# Mutating an antibody Fv against a Campylobacter DUF3791 protein

The target is a DUF3791 domain-containing protein from Campylobacter: MSVNIASFIIYIIHKIARLEKTSPAQVYIALDKSGCIDEYLVPFYDELHSMDASLVASDALLWLEKHGAKI

The starting Fv, numbered sequentially along its heavy (H:) and light (L:) chains: VH: EVQLVQSGAEVKKPGSSVKVSCKASGGSLRYYFISWVRQAPGQGLEWMGGILPIFGDANYAQKFQGRVTITADESTSTAYMELSSLRSEDTAVYYCARLGTPLFHEDESAGSWGQGTLVTVSS VL: NFMLTQPHSVSESPGKTVTISCTRSSGSFRSYYVYWYQQRPGSAPTTVIYRNNKRPSGVPDRFSGSIDSSSNSASLTISGLKTEDEADYYCQSADSSGRYVVFGGGTKLTVL

Computed backbone of the complex, before any changes:
Amino acid sequence: MSVNIASFIIYIIHKIARLEKTSPAQVYIALDKSGCIDEYLVPFYDELHSMDASLVASDALLWLEKHGAKI
Amino acid sequence: EVQLVQSGAEVKKPGSSVKVSCKASGGSLRYYFISWVRQAPGQGLEWMGGILPIFGDANYAQKFQGRVTITADESTSTAYMELSSLRSEDTAVYYCARLGTPLFHEDESAGSWGQGTLVTVSS
Amino acid sequence: NFMLTQPHSVSESPGKTVTISCTRSSGSFRSYYVYWYQQRPGSAPTTVIYRNNKRPSGVPDRFSGSIDSSSNSASLTISGLKTEDEADYYCQSADSSGRYVVFGGGTKLTVL
Repeated sequence: MSVNIASFIIYIIHKIARLEKTSPAQVYIALDKSGCIDEYLVPFYDELHSMDASLVASDALLWLEKHGAKI
Repeated sequence: EVQLVQSGAEVKKPGSSVKVSCKASGGSLRYYFISWVRQAPGQGLEWMGGILPIFGDANYAQKFQGRVTITADESTSTAYMELSSLRSEDTAVYYCARLGTPLFHEDESAGSWGQGTLVTVSS
Repeated sequence: NFMLTQPHSVSESPGKTVTISCTRSSGSFRSYYVYWYQQRPGSAPTTVIYRNNKRPSGVPDRFSGSIDSSSNSASLTISGLKTEDEADYYCQSADSSGRYVVFGGGTKLTVL
């Protein structure tokens, strides 16, 4: 995984952690277990990294809800 | 299958303001970018602005900057659009909508529209 | 920002096929999805195509969407035209951030 993709994912994780008032580690575990990182954030990095980060974070939270995952 | 239900028609005088509500039923607005779109009689669709309720921030089309305020209340699953300094050319049907975005896993419910709210501005 | 350009009107006979174009002035539909809405007189718009080429439940399979990357255009194709298809059709996309929305000018479809 490239440094740019990793930095993007870390940024989204911290944005969600701040919003949900939880740790970045718990956000990472939820996103990883649900497949959000490997099936969504990584494969679509080229499109997602130019988008508004709040939209991406909101969409990742919707991914968790649709996959029955929680933080 | 979230349905968007809007407040009723309004008749307003020039110079006043109108605030239209948009309530989600059967679900939440939390994760969705909610837009306001208007359509003057015989005209096309015109995007006014939108809000992402989970973060509470809004952005506006340049034409409406300074006259429109878009807000959301997550506890009631309701979005609001307030348009100030009304003129006769603001006579239109106002829609709230969950418009399509460039999100790759957005579900097919994207593009859900409220029923519309007629706002008539006349002296 | 960018613009979406549609023909003002198209017409075709029942049972035939019509194509409505939508040309994006900048950015690619591969990156910034197009959505197509149908609006009958007196009604709110409804989605007939989402994410370039997908149909919502309940939309007949005679509605299809496509992208031509070389001309940076999208198309809505309606085959087997019915009189009930007579409506205004709008394409819609968003900018690279996803926060600014643009509609095409709309296309009036007449079924003669």

All structures and binding changes described here are computational predictions rather than experimental observations.

## Step 1: L:p.Ser31Arg

What does an arginine in CDR-L1 do? L:p.Ser31Arg is expected to leave affinity about the same and is not kept. The serine has no stable contact with the target, whereas arginine hydrogen-bonds to the backbone of target Asp46. The bond may only just repay the cost of ordering a flexible side chain.

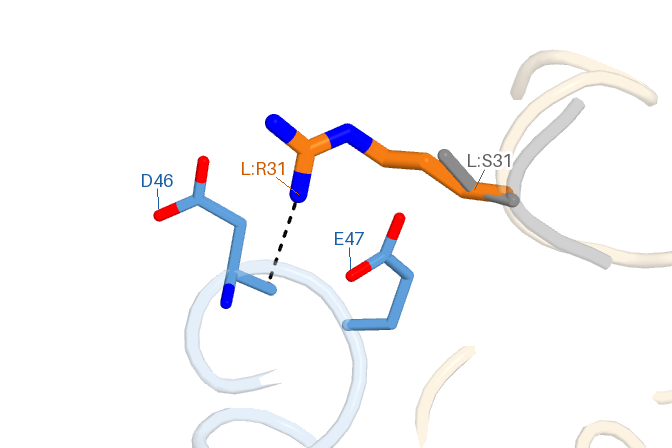
L:p.Ser31Arg near target Asp46 and Glu47, with the old side chain gray, the new one orange and target residues blue. Only one of the repeated predictions is pictured each time, with dashes for its possible hydrogen bonds; the text follows the consensus of the predictions, so the two can differ.

## Step 2: H:p.Phe104Ile

How does isoleucine compare with an aromatic ring in CDR-H3? H:p.Phe104Ile is a comparable predicted binder, so the starting design remains the running best. Both side chains rest against target Tyr40 and Phe44, suggesting that hydrophobic bulk matters more here than aromaticity.

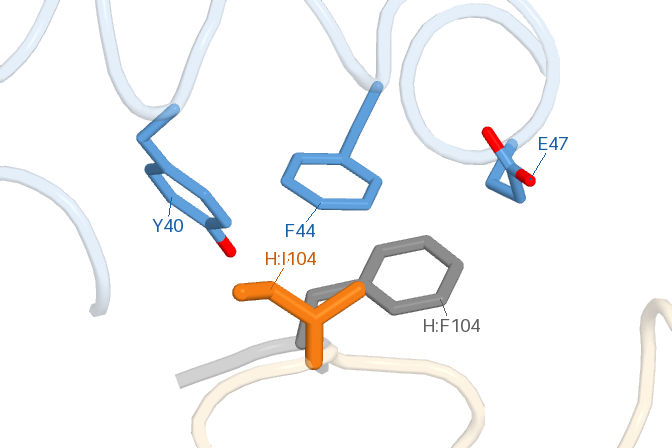
H:p.Phe104Ile beside target Tyr40, Phe44 and Glu47.

## Step 3: H:p.Leu103Arg

What happens when the neighboring leucine becomes arginine? H:p.Leu103Arg is expected to enhance affinity and becomes the running best. Leucine lies against target Met51 and Asp59. Arginine gives up the methionine but forms a salt bridge with the aspartate, plausibly a better match for that acidic surface. Elsewhere, H:Glu108 gains a salt bridge to target Lys66, and H:Tyr31 loses its backbone hydrogen bond to target Ser58.

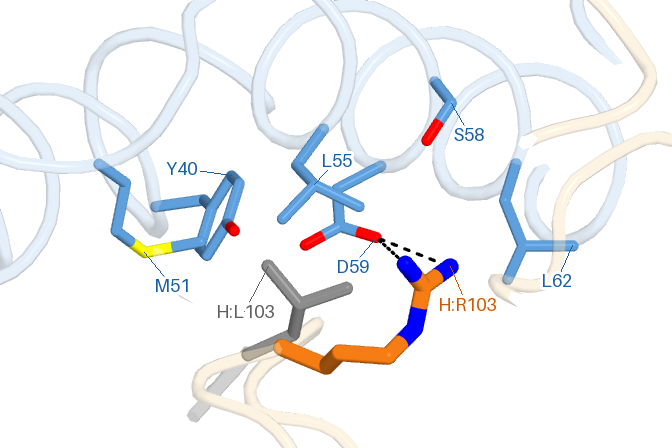
H:p.Leu103Arg among target residues including Met51, Leu55 and Asp59.

## Step 4: H:p.Tyr31Pro

How does proline fare in CDR-H1? H:p.Tyr31Pro is expected to be a much weaker binder and is dropped. The tyrosine covers target Leu61, Leu62 and Glu65, and hydrogen-bonds to the glutamate. The variant cannot be placed reliably, but proline probably sacrifices much of that coverage and may distort the loop.

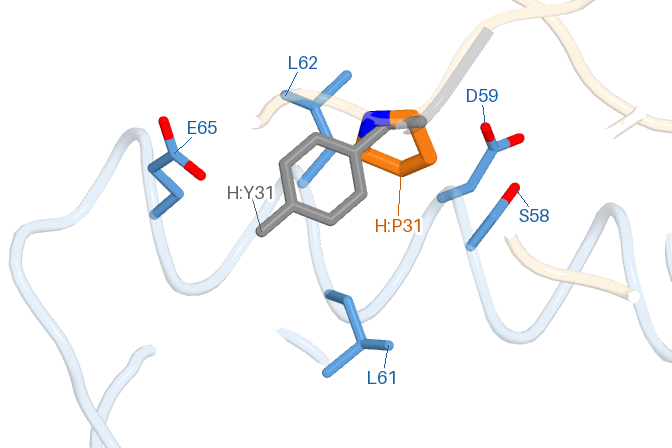
H:p.Tyr31Pro overlaid on the earlier pose, near target Leu61, Leu62 and Glu65.

## Step 5: H:p.Asp57Arg

What follows from reversing a charge in CDR-H2? H:p.Asp57Arg is expected to reduce affinity sharply, so the aspartate stays. It sits close to target Asp52, where a positive charge would seem the natural partner. The variant has no dependable modelled pose, and the contacts do not explain the loss.

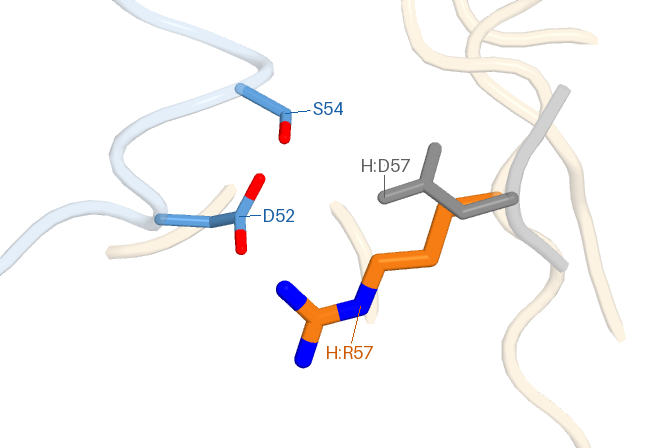
H:p.Asp57Arg overlaid on the earlier pose, near target Asp52 and Ser54.

## Step 6: H:p.Tyr31Arg

What if arginine replaces H:Tyr31? H:p.Tyr31Arg is a far poorer predicted binder than the running best and is set aside. Arginine still touches target Leu61 and Leu62, and trades the hydrogen bond to target Glu65 for a salt bridge. However, packing against that glutamate disappears, as does the bridge from H:Glu108 to target Lys66. The flat ring may fit this helix surface in a way that charge pairing cannot replace.

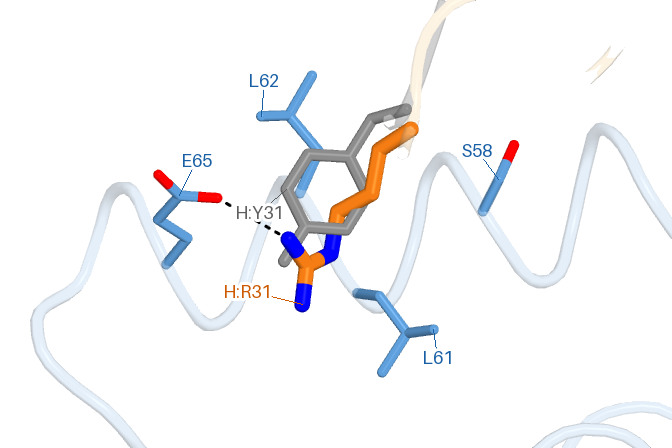
H:p.Tyr31Arg with target Ser58, Leu61, Leu62 and Glu65.

## Step 7: H:p.Arg103Ala

What does trimming H:Arg103 to a methyl group do? A much weaker binder is expected from H:p.Arg103Ala, so arginine is retained. Alanine is too short to reproduce its packing with target Asp59 and cannot form the salt bridge. Although the variant's pose is uncertain, the comparison with leucine and arginine suggests that this position benefits from reach as well as charge.

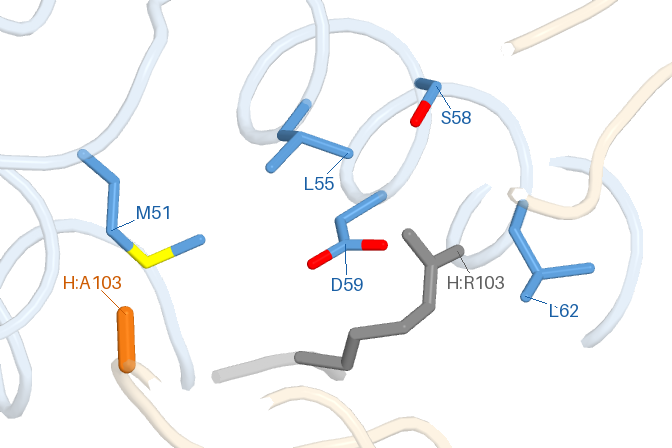
H:p.Arg103Ala overlaid on the earlier pose, near target Met51, Asp59 and Leu62.

## Step 8: H:p.Tyr31Arg + H:p.Ile54Leu + L:p.Ser97Gly

How does H:p.Tyr31Arg behave alongside H:p.Ile54Leu + L:p.Ser97Gly? The combination is expected to reduce affinity greatly and is discarded. In the running best, H:Tyr31 covers target Leu61, Leu62 and Glu65, H:Ile54 meets target Leu19, and L:Ser97 shares a backbone-to-backbone hydrogen bond with target Asp52. No trustworthy pose emerges for the variant. Step 6 suggests that replacing the tyrosine could suffice for the loss, leaving the other effects unknown.

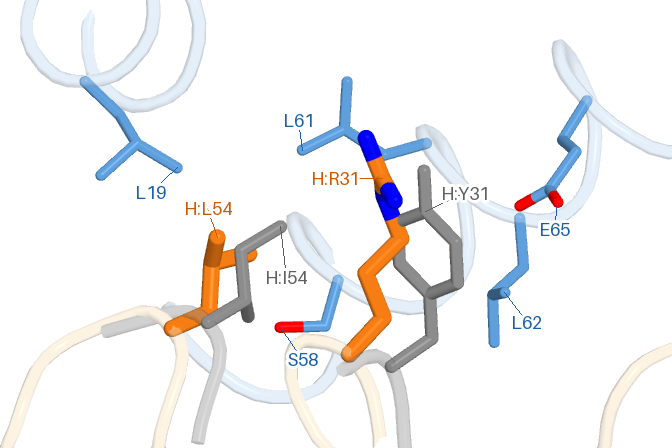
H:p.Tyr31Arg + H:p.Ile54Leu near target Leu19, Leu61, Leu62 and Glu65.

## Step 9: H:p.Phe55Tyr + H:p.Pro102Val + L:p.Arg99Asp

What comes of adding a hydroxyl, replacing a proline and reversing a charge together? H:p.Phe55Tyr + H:p.Pro102Val + L:p.Arg99Asp gives a much poorer predicted binder, and the running best stands. Beforehand, H:Phe55 nestles among target Lys15, Leu19, Ser54 and Ala57, H:Pro102 touches target Met51, and L:Arg99 forms a salt bridge with target Asp52. The new contacts cannot be modelled with confidence. Repulsion between the aspartates is plausible, but no mutation is tested alone.

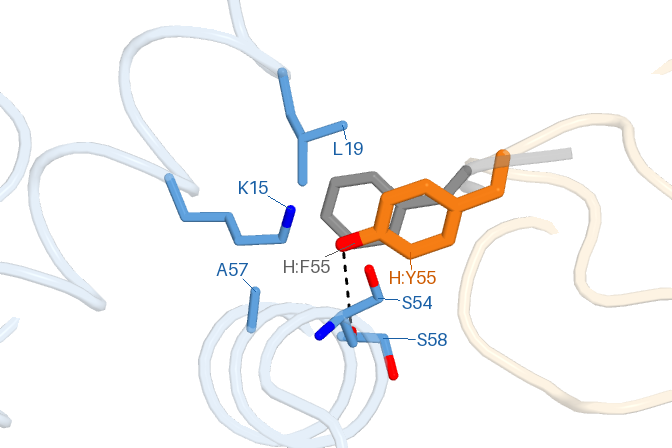
H:p.Phe55Tyr among target Lys15, Leu19, Ser54, Ala57 and Ser58.

## Step 10: H:p.Glu108Tyr

How does tyrosine compare with glutamate in CDR-H3? Little change in affinity is expected from H:p.Glu108Tyr, which is not carried forward. The salt bridge to target Lys66 gives way to packing against that lysine and target Leu62, apparently an even trade.

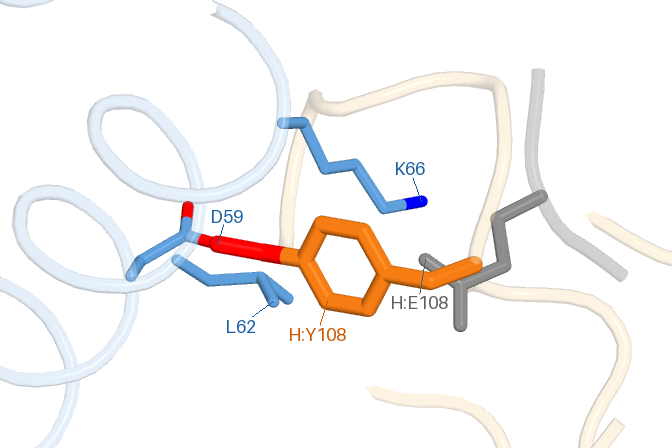
H:p.Glu108Tyr beside target Asp59, Leu62 and Lys66.

## Step 11: L:p.Gly98Arg

What happens when a CDR-L3 glycine acquires a long, charged side chain? With L:p.Gly98Arg the design is expected to be a stronger binder, and it becomes the running best. Glycine only grazes target Leu55, while arginine lies against target Met51, so added packing may contribute. CDR-H3 also adjusts: H:Pro102 now meets target Asp59 and H:Phe104 meets target Leu62, while H:Arg103 loses its salt bridge to target Asp59.

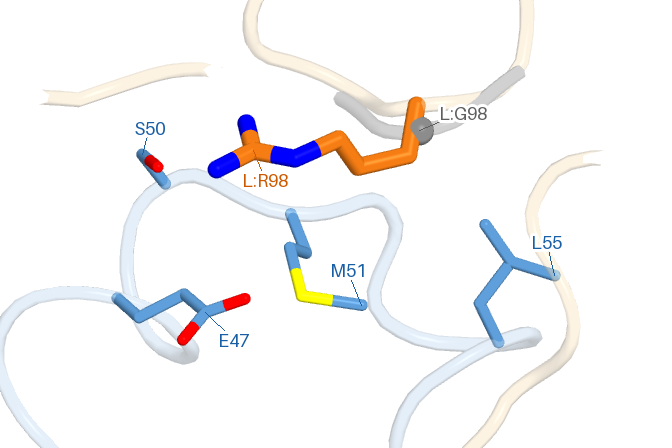
L:p.Gly98Arg with target Glu47, Ser50, Met51 and Leu55.

## Step 12: H:p.Ile54Val + H:p.Ser109Gly + L:p.Ser96Ala

What is the effect of shrinking three residues at once? H:p.Ile54Val + H:p.Ser109Gly + L:p.Ser96Ala is a better predicted binder and takes over as the running best. H:Ile54 leans on target Leu19, whereas valine only brushes target Leu19, Ser58 and Leu61. Neither residue at H:109 makes a lasting contact, and both at L:96 skim target Ser50 and Met51. H:Tyr31 also loses its hydrogen bond to target Glu65. These contacts do not account for the gain, and no single mutation can be credited.

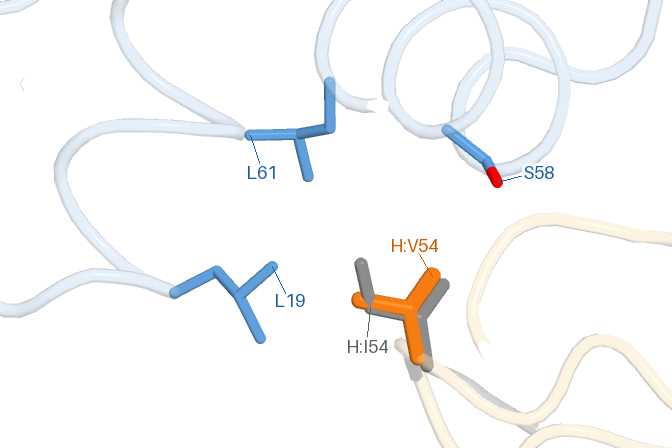
H:p.Ile54Val near target Leu19, Ser58 and Leu61.

## Step 13: H:p.Phe104Asn

How does a small polar residue fare at H:104? H:p.Phe104Asn is expected to reduce affinity substantially, so phenylalanine stays. By now the ring contacts target Tyr40, Asp59, Leu62 and Trp63. Asparagine instead touches target Tyr40 and Phe44 and hydrogen-bonds to target Glu47.

Nearby, H:Pro102 leaves target Asp59 and Leu62, H:Arg103 leaves target Phe44 to pair with Asp59 again, and H:Asp107 gains a salt bridge to target Lys66. Since isoleucine is tolerated in step 2, lost hydrophobic bulk is the likely problem, and the new polar contacts seem unable to compensate.

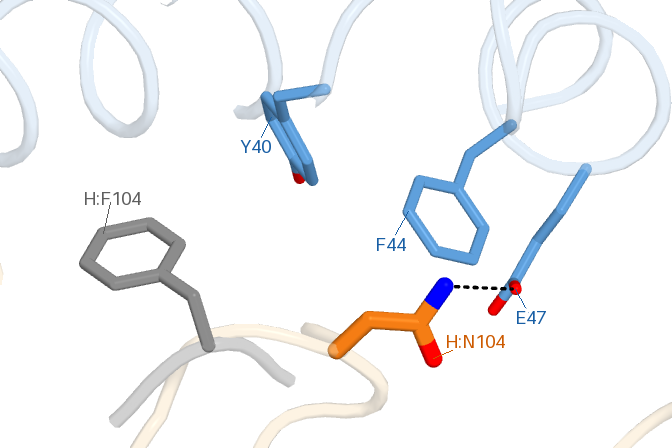
H:p.Phe104Asn near target Tyr40, Phe44 and Glu47, with the old binder overlaid on the new pose.

## Step 14: L:p.Arg98Tyr

What if tyrosine takes the place of L:Arg98? L:p.Arg98Tyr is expected to be a far weaker binder and is not adopted. In the running best, the arginine both touches target Met51 and forms a salt bridge with target Glu47. Tyrosine keeps only the methionine contact, and H:Pro102 loses touch with target Leu62. Given that glycine also trails arginine, positive charge appears to matter beyond simply filling space.

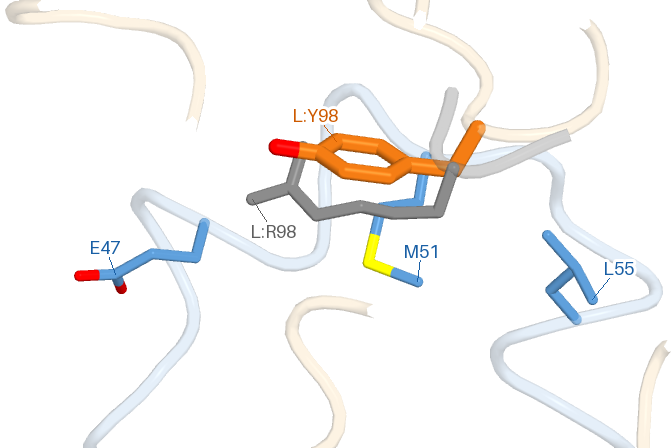
L:p.Arg98Tyr beside target Glu47, Met51 and Leu55.

## Step 15: H:p.Phe33Leu + H:p.Leu52Phe + H:p.Val54Ile

What results from exchanging hydrophobic residues for others of different size? H:p.Phe33Leu + H:p.Leu52Phe + H:p.Val54Ile is a much poorer predicted binder, leaving the running best unchanged. H:33 loses its contact with target Leu55, H:52 keeps that leucine but loses target Ser54 and Ser58, and H:Ile54 settles against target Ser58.

Elsewhere, H:Phe55 trades target Lys15 and Ala57 for Leu55, H:Pro102 gains target Met51, and H:Tyr31 loses the backbone hydrogen bond to target Ser58 that it has in the running best. Shape therefore seems important here, although the individual effects cannot be separated.

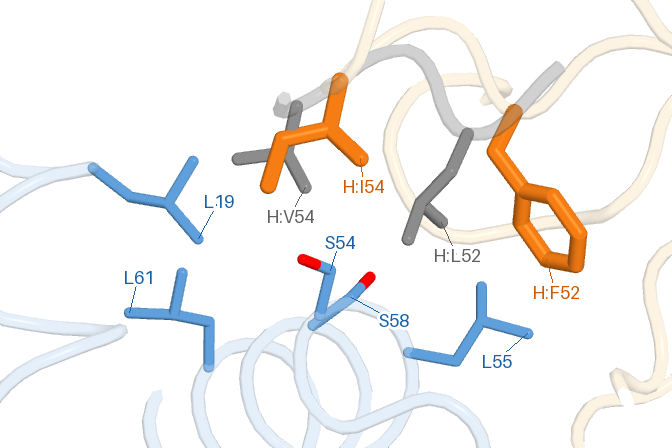
H:p.Leu52Phe + H:p.Val54Ile near target Leu19, Ser54, Leu55 and Ser58.

## Step 16: H:p.Arg30Tyr + H:p.His105Phe + L:p.Arg99Ser

How does the design respond to replacing two arginines and a histidine? H:p.Arg30Tyr + H:p.His105Phe + L:p.Arg99Ser is expected to reduce affinity steeply and is not kept. Beforehand, H:Arg30 pairs with target Glu20, H:His105 rests on target Leu62 and Lys66, and L:Arg99 pairs with target Asp52 while touching target Leu55. The variant's placement is uncertain. Losing the salt bridges is a reasonable explanation, though the histidine mutation may also contribute.

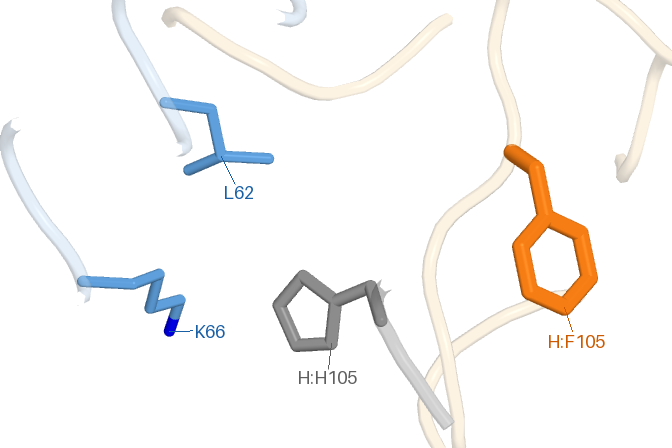
H:p.His105Phe overlaid on the earlier pose, near target Leu62 and Lys66.

## The final design and what the target favors

The overall best carries H:p.Ile54Val + H:p.Leu103Arg + H:p.Ser109Gly + L:p.Ser96Ala + L:p.Gly98Arg. It is expected to be a much stronger binder than the start, and its interface is modelled with confidence.

Its sequence: VH: EVQLVQSGAEVKKPGSSVKVSCKASGGSLRYYFISWVRQAPGQGLEWMGGILPVFGDANYAQKFQGRVTITADESTSTAYMELSSLRSEDTAVYYCARLGTPRFHEDEGAGSWGQGTLVTVSS VL: NFMLTQPHSVSESPGKTVTISCTRSSGSFRSYYVYWYQQRPGSAPTTVIYRNNKRPSGVPDRFSGSIDSSSNSASLTISGLKTEDEADYYCQSADASRRYVVFGGGTKLTVL

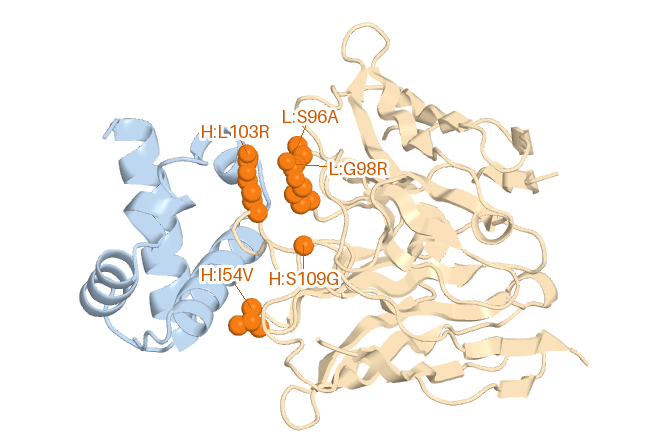
The final complex, with the target pale blue, the binder pale orange and side chains that differ from the start as orange spheres.

The predictions favor well-fitted hydrophobic side chains along the target's helices. H:Tyr31 covers target Leu61 and Leu62, H:Phe33 and H:Leu52 meet target Leu55, and H:Phe55 lies by target Lys15 and Leu19. At H:104, beside target Tyr40, they favor nonpolar bulk.

Around this core, they favor arginines facing particular acids: H:Arg30 with target Glu20, L:Arg99 with target Asp52, and both H:Arg103 and L:Arg98 with target Glu47. Single mutations support only the latter two arginines. L:31 and H:108 appear more permissive.

The predictions argue against proline or arginine at H:31, alanine at H:103, asparagine at H:104, tyrosine at L:98, and the joint reshaping of H:33, H:52 and H:54. They also disfavor arginine at H:57, so a nearby target acid is not reason enough to add a positive charge.